Tuning a minibinder against a SigE family sigma factor

The target is a SigE family RNA polymerase sigma factor from Streptomycetaceae.

Target sequence: MTGTSEGGEADGTALARLLAARGSALKGYAYLLCGDAALAEDLVQEALVRALGSRRARSVEHLESYVRKVILNLVMDGTRRRTRWLRIRPLFVMPTEPTEDEGSTSAVRLTVRDALLGLSPRQRACVVLRYYEDRSVAGIAEELGCGEGTVKRHLHDARRTLADMLRELDTTAEKVGHGV

Starting minibinder: MSSISSSDKKRIEKIIKKLAKKLSKLRKSKSSKELSDEEEDYAIALIILAGFLGNDKIFREGLKILKA

The predicted pose of the binder on its target:
């Protein structure tokens, strides 16, 4: 397997191209995993910095895959230190403007975010990779470093939990949409 | 705010269309009115993706199917 690139290290041009083409997707991915827009941006930046020093990035496709793996690992490691992040985050988190007239749109987005945050970190990662990234079970298993059976179990359990949470949404919320 | 990029929005809308078609096909091919696990999975996927977009219409449609 003679590679197309001998150096094997990511260069700044490749990372700049990735960020320009895929930066928003990477931020969205990180946001769904961690639930905080500012933290998501920090995670993407940290992952790019780690990719710059890595010998794993040989092509744009491999580079994005590596960056996503680093983001996932940072989130999983940060979950183990969740208390530290949560204490800092509440002090510095800026809410969406209270005057936003499209509150129903924000409410739906917040509802799904909260549902995802109710999952275990591994379950949430599986859901995000499966639906937001449209990754196969095999691809998810590779990224998480586990068996496909484990991914299927996580997805099954996550869907059951999500179904329970979503079915418990108040019927009052269903009635509110007409009065305004 | 972390508004969805234009390219991400289009990508997610494409996935939503694909899931909606699969769900409609599954529901047409059934004689039973009860949701199968596969239909439930697609409904939950639609709800999650609609949430990413902030799309209230699709979100509510997915909930109606899930609660049926």
């Amino acid at each position: 397997m003679t590679g197309t690139s001998e150096g094997g290290e990511a260069d700044g041009t490749a990372l700049a191209r990735l960020l320009a083409a895929r930066g928003s997707a990477l931020k969205g991915y990180a946001y769904l995993l961690c639930g905080d827009a500012a933290l998501a941006e920090d995670l993407v930046q940290e992952a790019l910095v780690r990719a710059l020093g890595s010998r794993r990035a040989r092509s744009v496709e491999h580079l994005e895959s590596y960056v996503r793996k680093v983001i996932l690992n940072l989130v999983m490691d940060g979950t183990r230190r969740r208390t530290r992040w949560l204490r800092i985050r509440p002090l510095f988190v800026m809410p969406t403007e209270p005057t936003e007239d499209e509150g129903s749109t924000s409410a739906v987005r917040l509802t799904v975010r909260d549902a995802l945050l109710g999952l275990s970190p591994r379950q949430r990662a599986c859901v995000v990779l499966r639906y937001y990234e449209d990754r196969s079970v095999a691809g998810i298993a590779e990224e998480l470093g586990c068996g496909e059976g484990t991914v299927k179990r996580h997805l099954h359990d996550a869907r059951r939990t999500l179904a329970d949470m979503l079915r418990e949404l108040d019927t009052t919320a269903e009635k509110v949409g007409h009065g305004v | 705010m972390s508004s969805i990029s234009s390219s991400d929005k289009k990508r997610i809308e494409k996935i939503i269309k694909k899931l909606a078609k699969k769900l409609s096909k599954l529901r047409k091919s059934k004689s039973s009115k009860e949701l199968s696990d596969e239909e439930e999975d697609y409904a939950i996927a639609l709800i999650i993706l609609a949430g990413f977009l902030g799309n209230d219409k699709i979100f509510r449609e997915g909930l109606k199917i899930l609660k049926a």

Every structure and binding outcome here is predicted by computer, not measured.

The first mutant is R11->S/E40->Y/A50->D. In the binder's first helix, R11 hydrogen bonds to the backbone of target Y132, near the like-charged R22. In the second helix, E40 forms a salt bridge with target R167 and A50 grazes V108. The combination is predicted to be very harmful. No reliable complex emerges, and the blame cannot be divided among the substitutions.

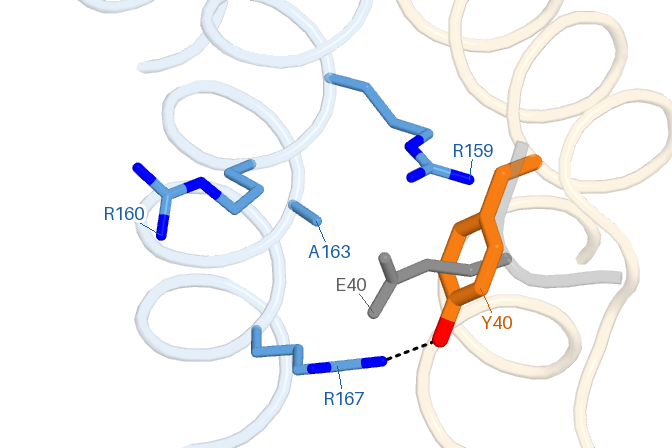
E40->Y with target R159, R160, A163 and R167, showing the old side chain in gray, the new in orange and the target in blue. These views use one predicted model apiece and draw its polar contacts as dashes; the description keeps to bonds found in a majority of the models.

Next, D41->G removes a second-helix aspartate that pairs with target R159. This is predicted to be harmful. Glycine only skims Y131 and R159, and the binder shifts, gaining contacts with D134 while its R11, I12 and F52 lose their hold on Y132. The missing salt bridge and glycine's poor helix-forming tendency may both contribute.

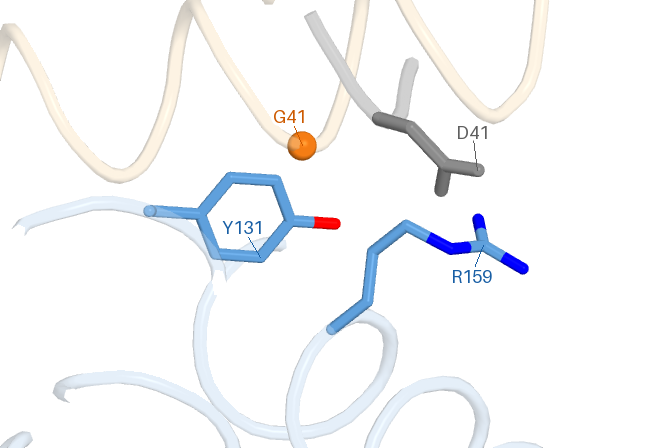
D41->G beside target Y131 and R159.

Binder F52 rests against target L32 and Y132 at the end of the second helix. F52->Q is predicted to be harmless, though no improvement. Glutamine keeps Y132 but gives up L32, while binder D8 gains a salt bridge to R22 and F59 reaches T111. Those gains may offset the lost ring. The starting design remains the current lead.

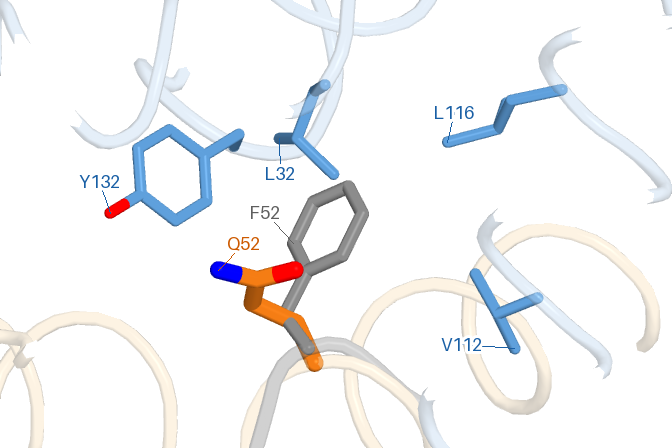
F52->Q among target L32, V112, L116 and Y132.

A50->F puts a large ring where the binder's alanine just brushes target V108. The substitution is predicted to be severely harmful, leaving no credible bound arrangement. So faint a contact does not explain this; perhaps the binder's own helices need a small residue here to fit together.

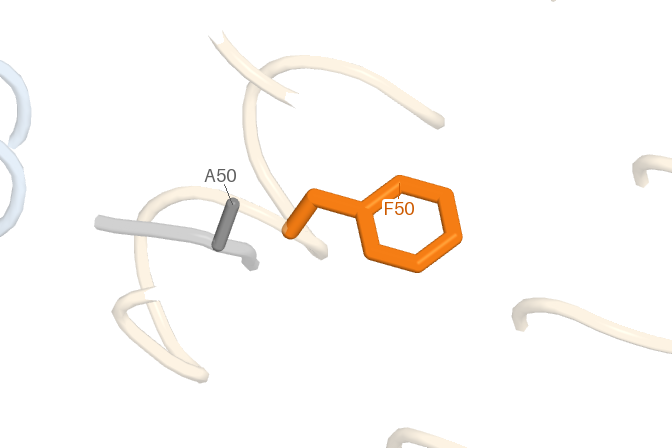
A50->F, with no target residue near enough to draw.

In the binder's third helix, L66 lies against target A163, L166 and R167, and its backbone hydrogen bonds to R167. L66->N is predicted to be very harmful, and the binder can no longer be placed with confidence. A short, polar amide is probably a poor match for this largely greasy patch.

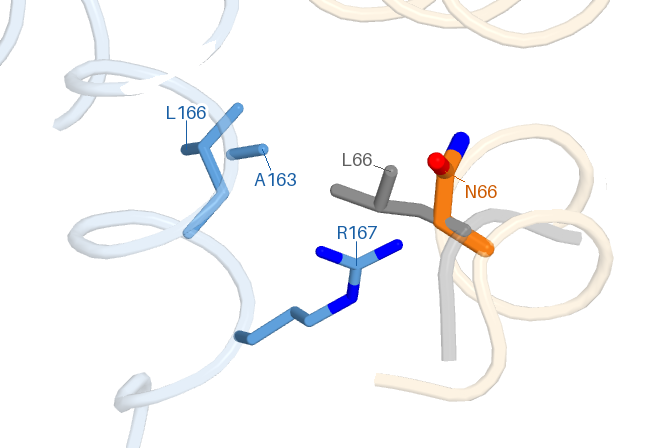
L66->N overlaid on the earlier pose, with target A163, L166 and R167.

D41->S/A45->S/L66->Y alters the binder's salt bridge to target R159, the alanine against Y131 and the leucine on the L166 patch. Together they are predicted to be strongly harmful. With no dependable complex and several changes at once, the cause stays open.

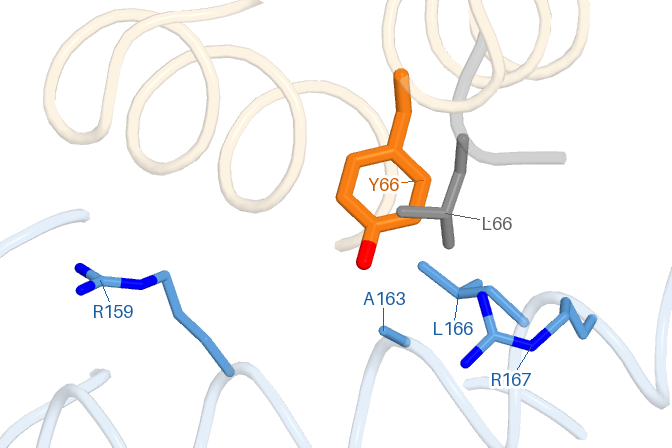
L66->Y near target R159, A163, L166 and R167.

S2->L/K18->R/R60->F involves binder residues that do little at the interface. S2, in the N-terminal loop, lightly touches target Y31, A37 and R109, while K18 in the first helix and R60 in the third have no consistent partner. This mutant is predicted to be helpful and becomes the current lead. L2 settles against G28 and Y31, with a backbone hydrogen bond to R109. R18 forms a salt bridge with D134, and F60 meets V108 and E174. Added nonpolar contact and a new charge pair could both help, but their shares are unknown.

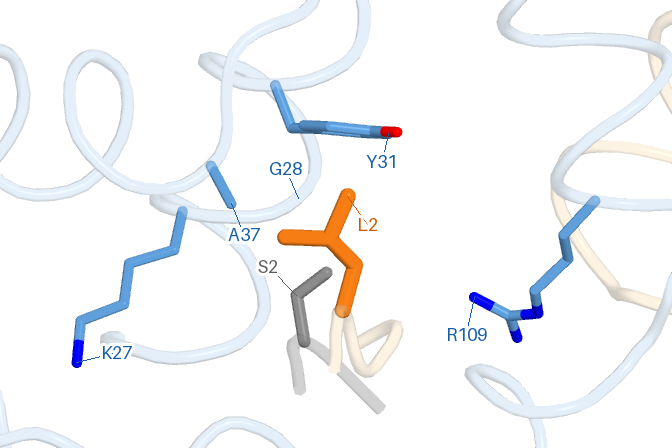
S2->L with target K27, G28, Y31, A37 and R109.

L66->Y now comes alone, replacing the current lead's leucine against target A163, L166 and R167. It is predicted to be very harmful, with no trustworthy docking. Since both a small amide and a large aromatic fare badly, the site likely selects for leucine's shape as well as its greasiness.

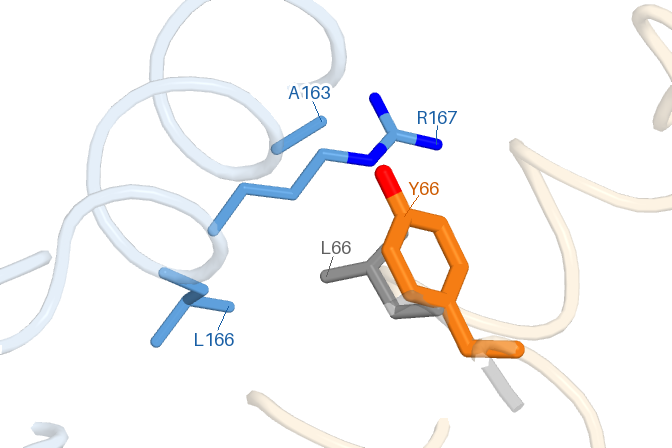
L66->Y superimposed on the earlier pose, with target A163, L166 and R167.

I44->V trims a methyl group from a second-helix residue touching target R159, L162 and A163. The trim is predicted to be helpful, and it is carried forward. Valine keeps the same partners, so the contacts give no clear reason, though a smaller side chain might let the helices sit more comfortably.

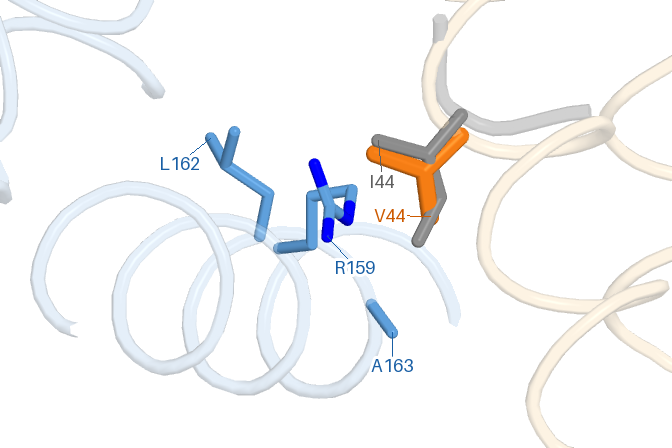
I44->V against target R159, L162 and A163.

On the binder's first helix, I15 leans on target D134. Swapping it for its isomer, I15->L, is predicted to be harmless, with no real gain. Leucine makes only glancing contact with Y131 and D134, suggesting that a close fit matters little here. Isoleucine stays.

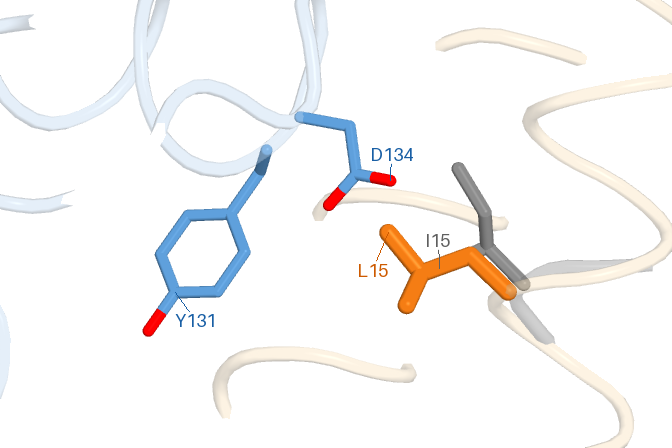
I15->L beside target Y131 and D134.

S3->H enlarges a binder loop residue that skims target S24. This too is predicted to be harmless, and the current lead is unchanged. Histidine only brushes S24 and Y132, while binder L2 loses its backbone hydrogen bond to R109, which therefore seems dispensable.

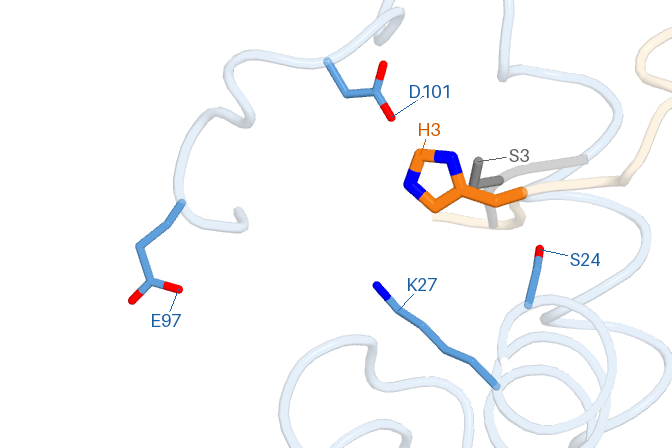
S3->H with target S24, K27, E97 and D101.

F59, in the binder's third helix, covers target V108, T111 and V112. F59->S is predicted to be highly harmful, and no convincing complex remains. Serine is presumably too small and polar to shield this hydrophobic surface from water.

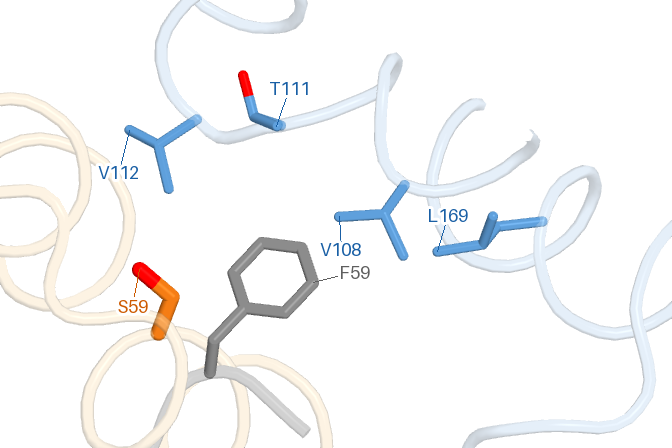
F59->S with target V108, T111, V112 and L169.

R18->L replaces the binder arginine that pairs with target D134. The change is predicted to be very harmful, leaving the binding mode uncertain. Leucine cannot complement a carboxylate, which suggests a preference for positive charge. That may not be the whole story, since the original lysine was tolerated without a steady contact.

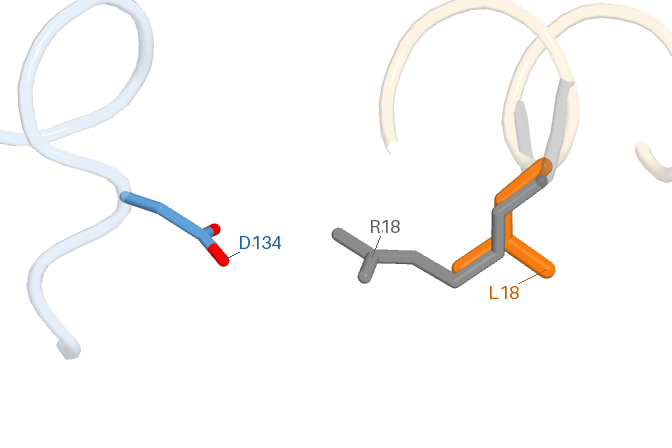
R18->L laid onto the earlier pose, with target D134.

In the current lead, E40 forms salt bridges with target R160 and R167 and touches A163. Taken alone, E40->Y is predicted to be strongly harmful. Tyrosine still contacts and hydrogen bonds to R167, but the salt bridges vanish, binder F60 leaves V108 and L66 leaves L166. A neutral hydrogen bond appears to be a poor substitute for charge pairing here.

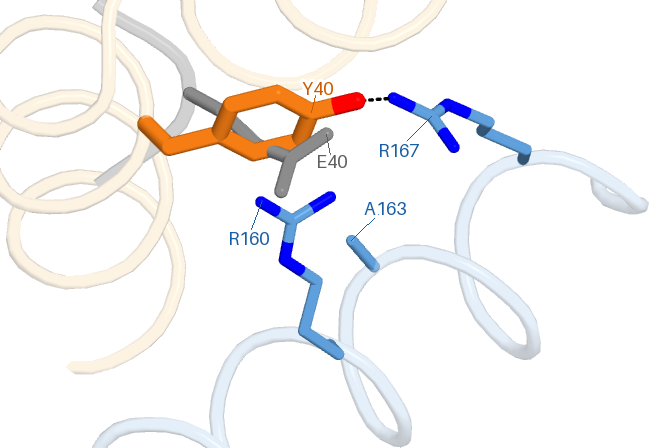
E40->Y facing target R160, A163 and R167.

D8->E lengthens a first-helix acid that, in the current lead, makes only faint contact with target S24 and Y132. The longer side chain is predicted to be helpful, making this the current lead. E8 rests against A25 and hydrogen bonds to Y132, while binder L2 gains A37 and V44 gains Y131. The extra methylene probably brings the same charge within easier reach of its partner.

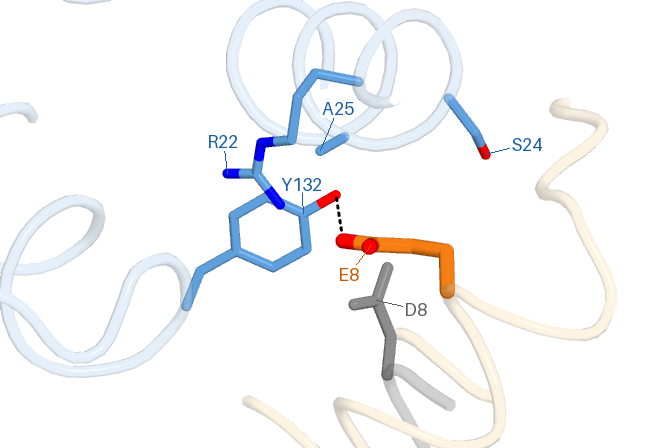
D8->E with target R22, S24, A25 and Y132.

E40->R reverses the charge of the binder glutamate that touches target A163 and pairs with R167. The reversal is predicted to be very harmful. Arginine merely grazes R159, binder I48 loses V112 and L116, and L49 loses Y131. Repulsion from the target's arginines likely unsettles the second helix. As with tyrosine, losing the acid coincides with damage elsewhere in the interface.

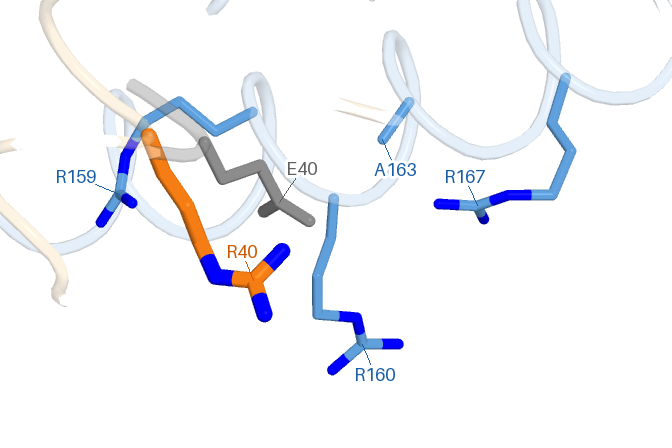
E40->R facing target R159, R160, A163 and R167.

The best design carries S2->L/D8->E/K18->R/I44->V/R60->F. It has a confidently modelled interface and is predicted to be a large improvement on the start.

Final minibinder: MLSISSSEKKRIEKIIKRLAKKLSKLRKSKSSKELSDEEEDYAVALIILAGFLGNDKIFFEGLKILKA

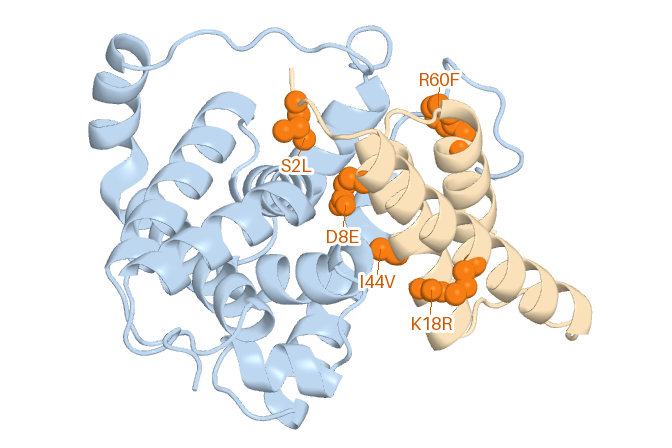
The final complex, with the target pale blue, the binder pale orange and the changed side chains as orange spheres.

The predictions favor a well-fitted hydrophobic center. Binder F59 covers target V108, T111 and V112, and L66 suits the patch around A163 and L166. At position 44, valine beats isoleucine. A45, I47, I48, L49 and L63 fill out the modelled surface, though none was varied alone. L2 and F60 add nonpolar contacts, but arrived together with R18, so their individual value is unknown.

Around that center, the predictions favor complementary polar groups: acids at binder positions 40 and 41 facing target R167 and R159, a basic residue at 18 near D134, and glutamate at 8 reaching Y132. Positions 3, 15 and 52 each tolerate the one alternative tried. The changes to avoid are tyrosine or arginine at 40, glycine at 41, leucine at 18, a bulky ring at 50, a small polar residue at 59, and asparagine or tyrosine at 66.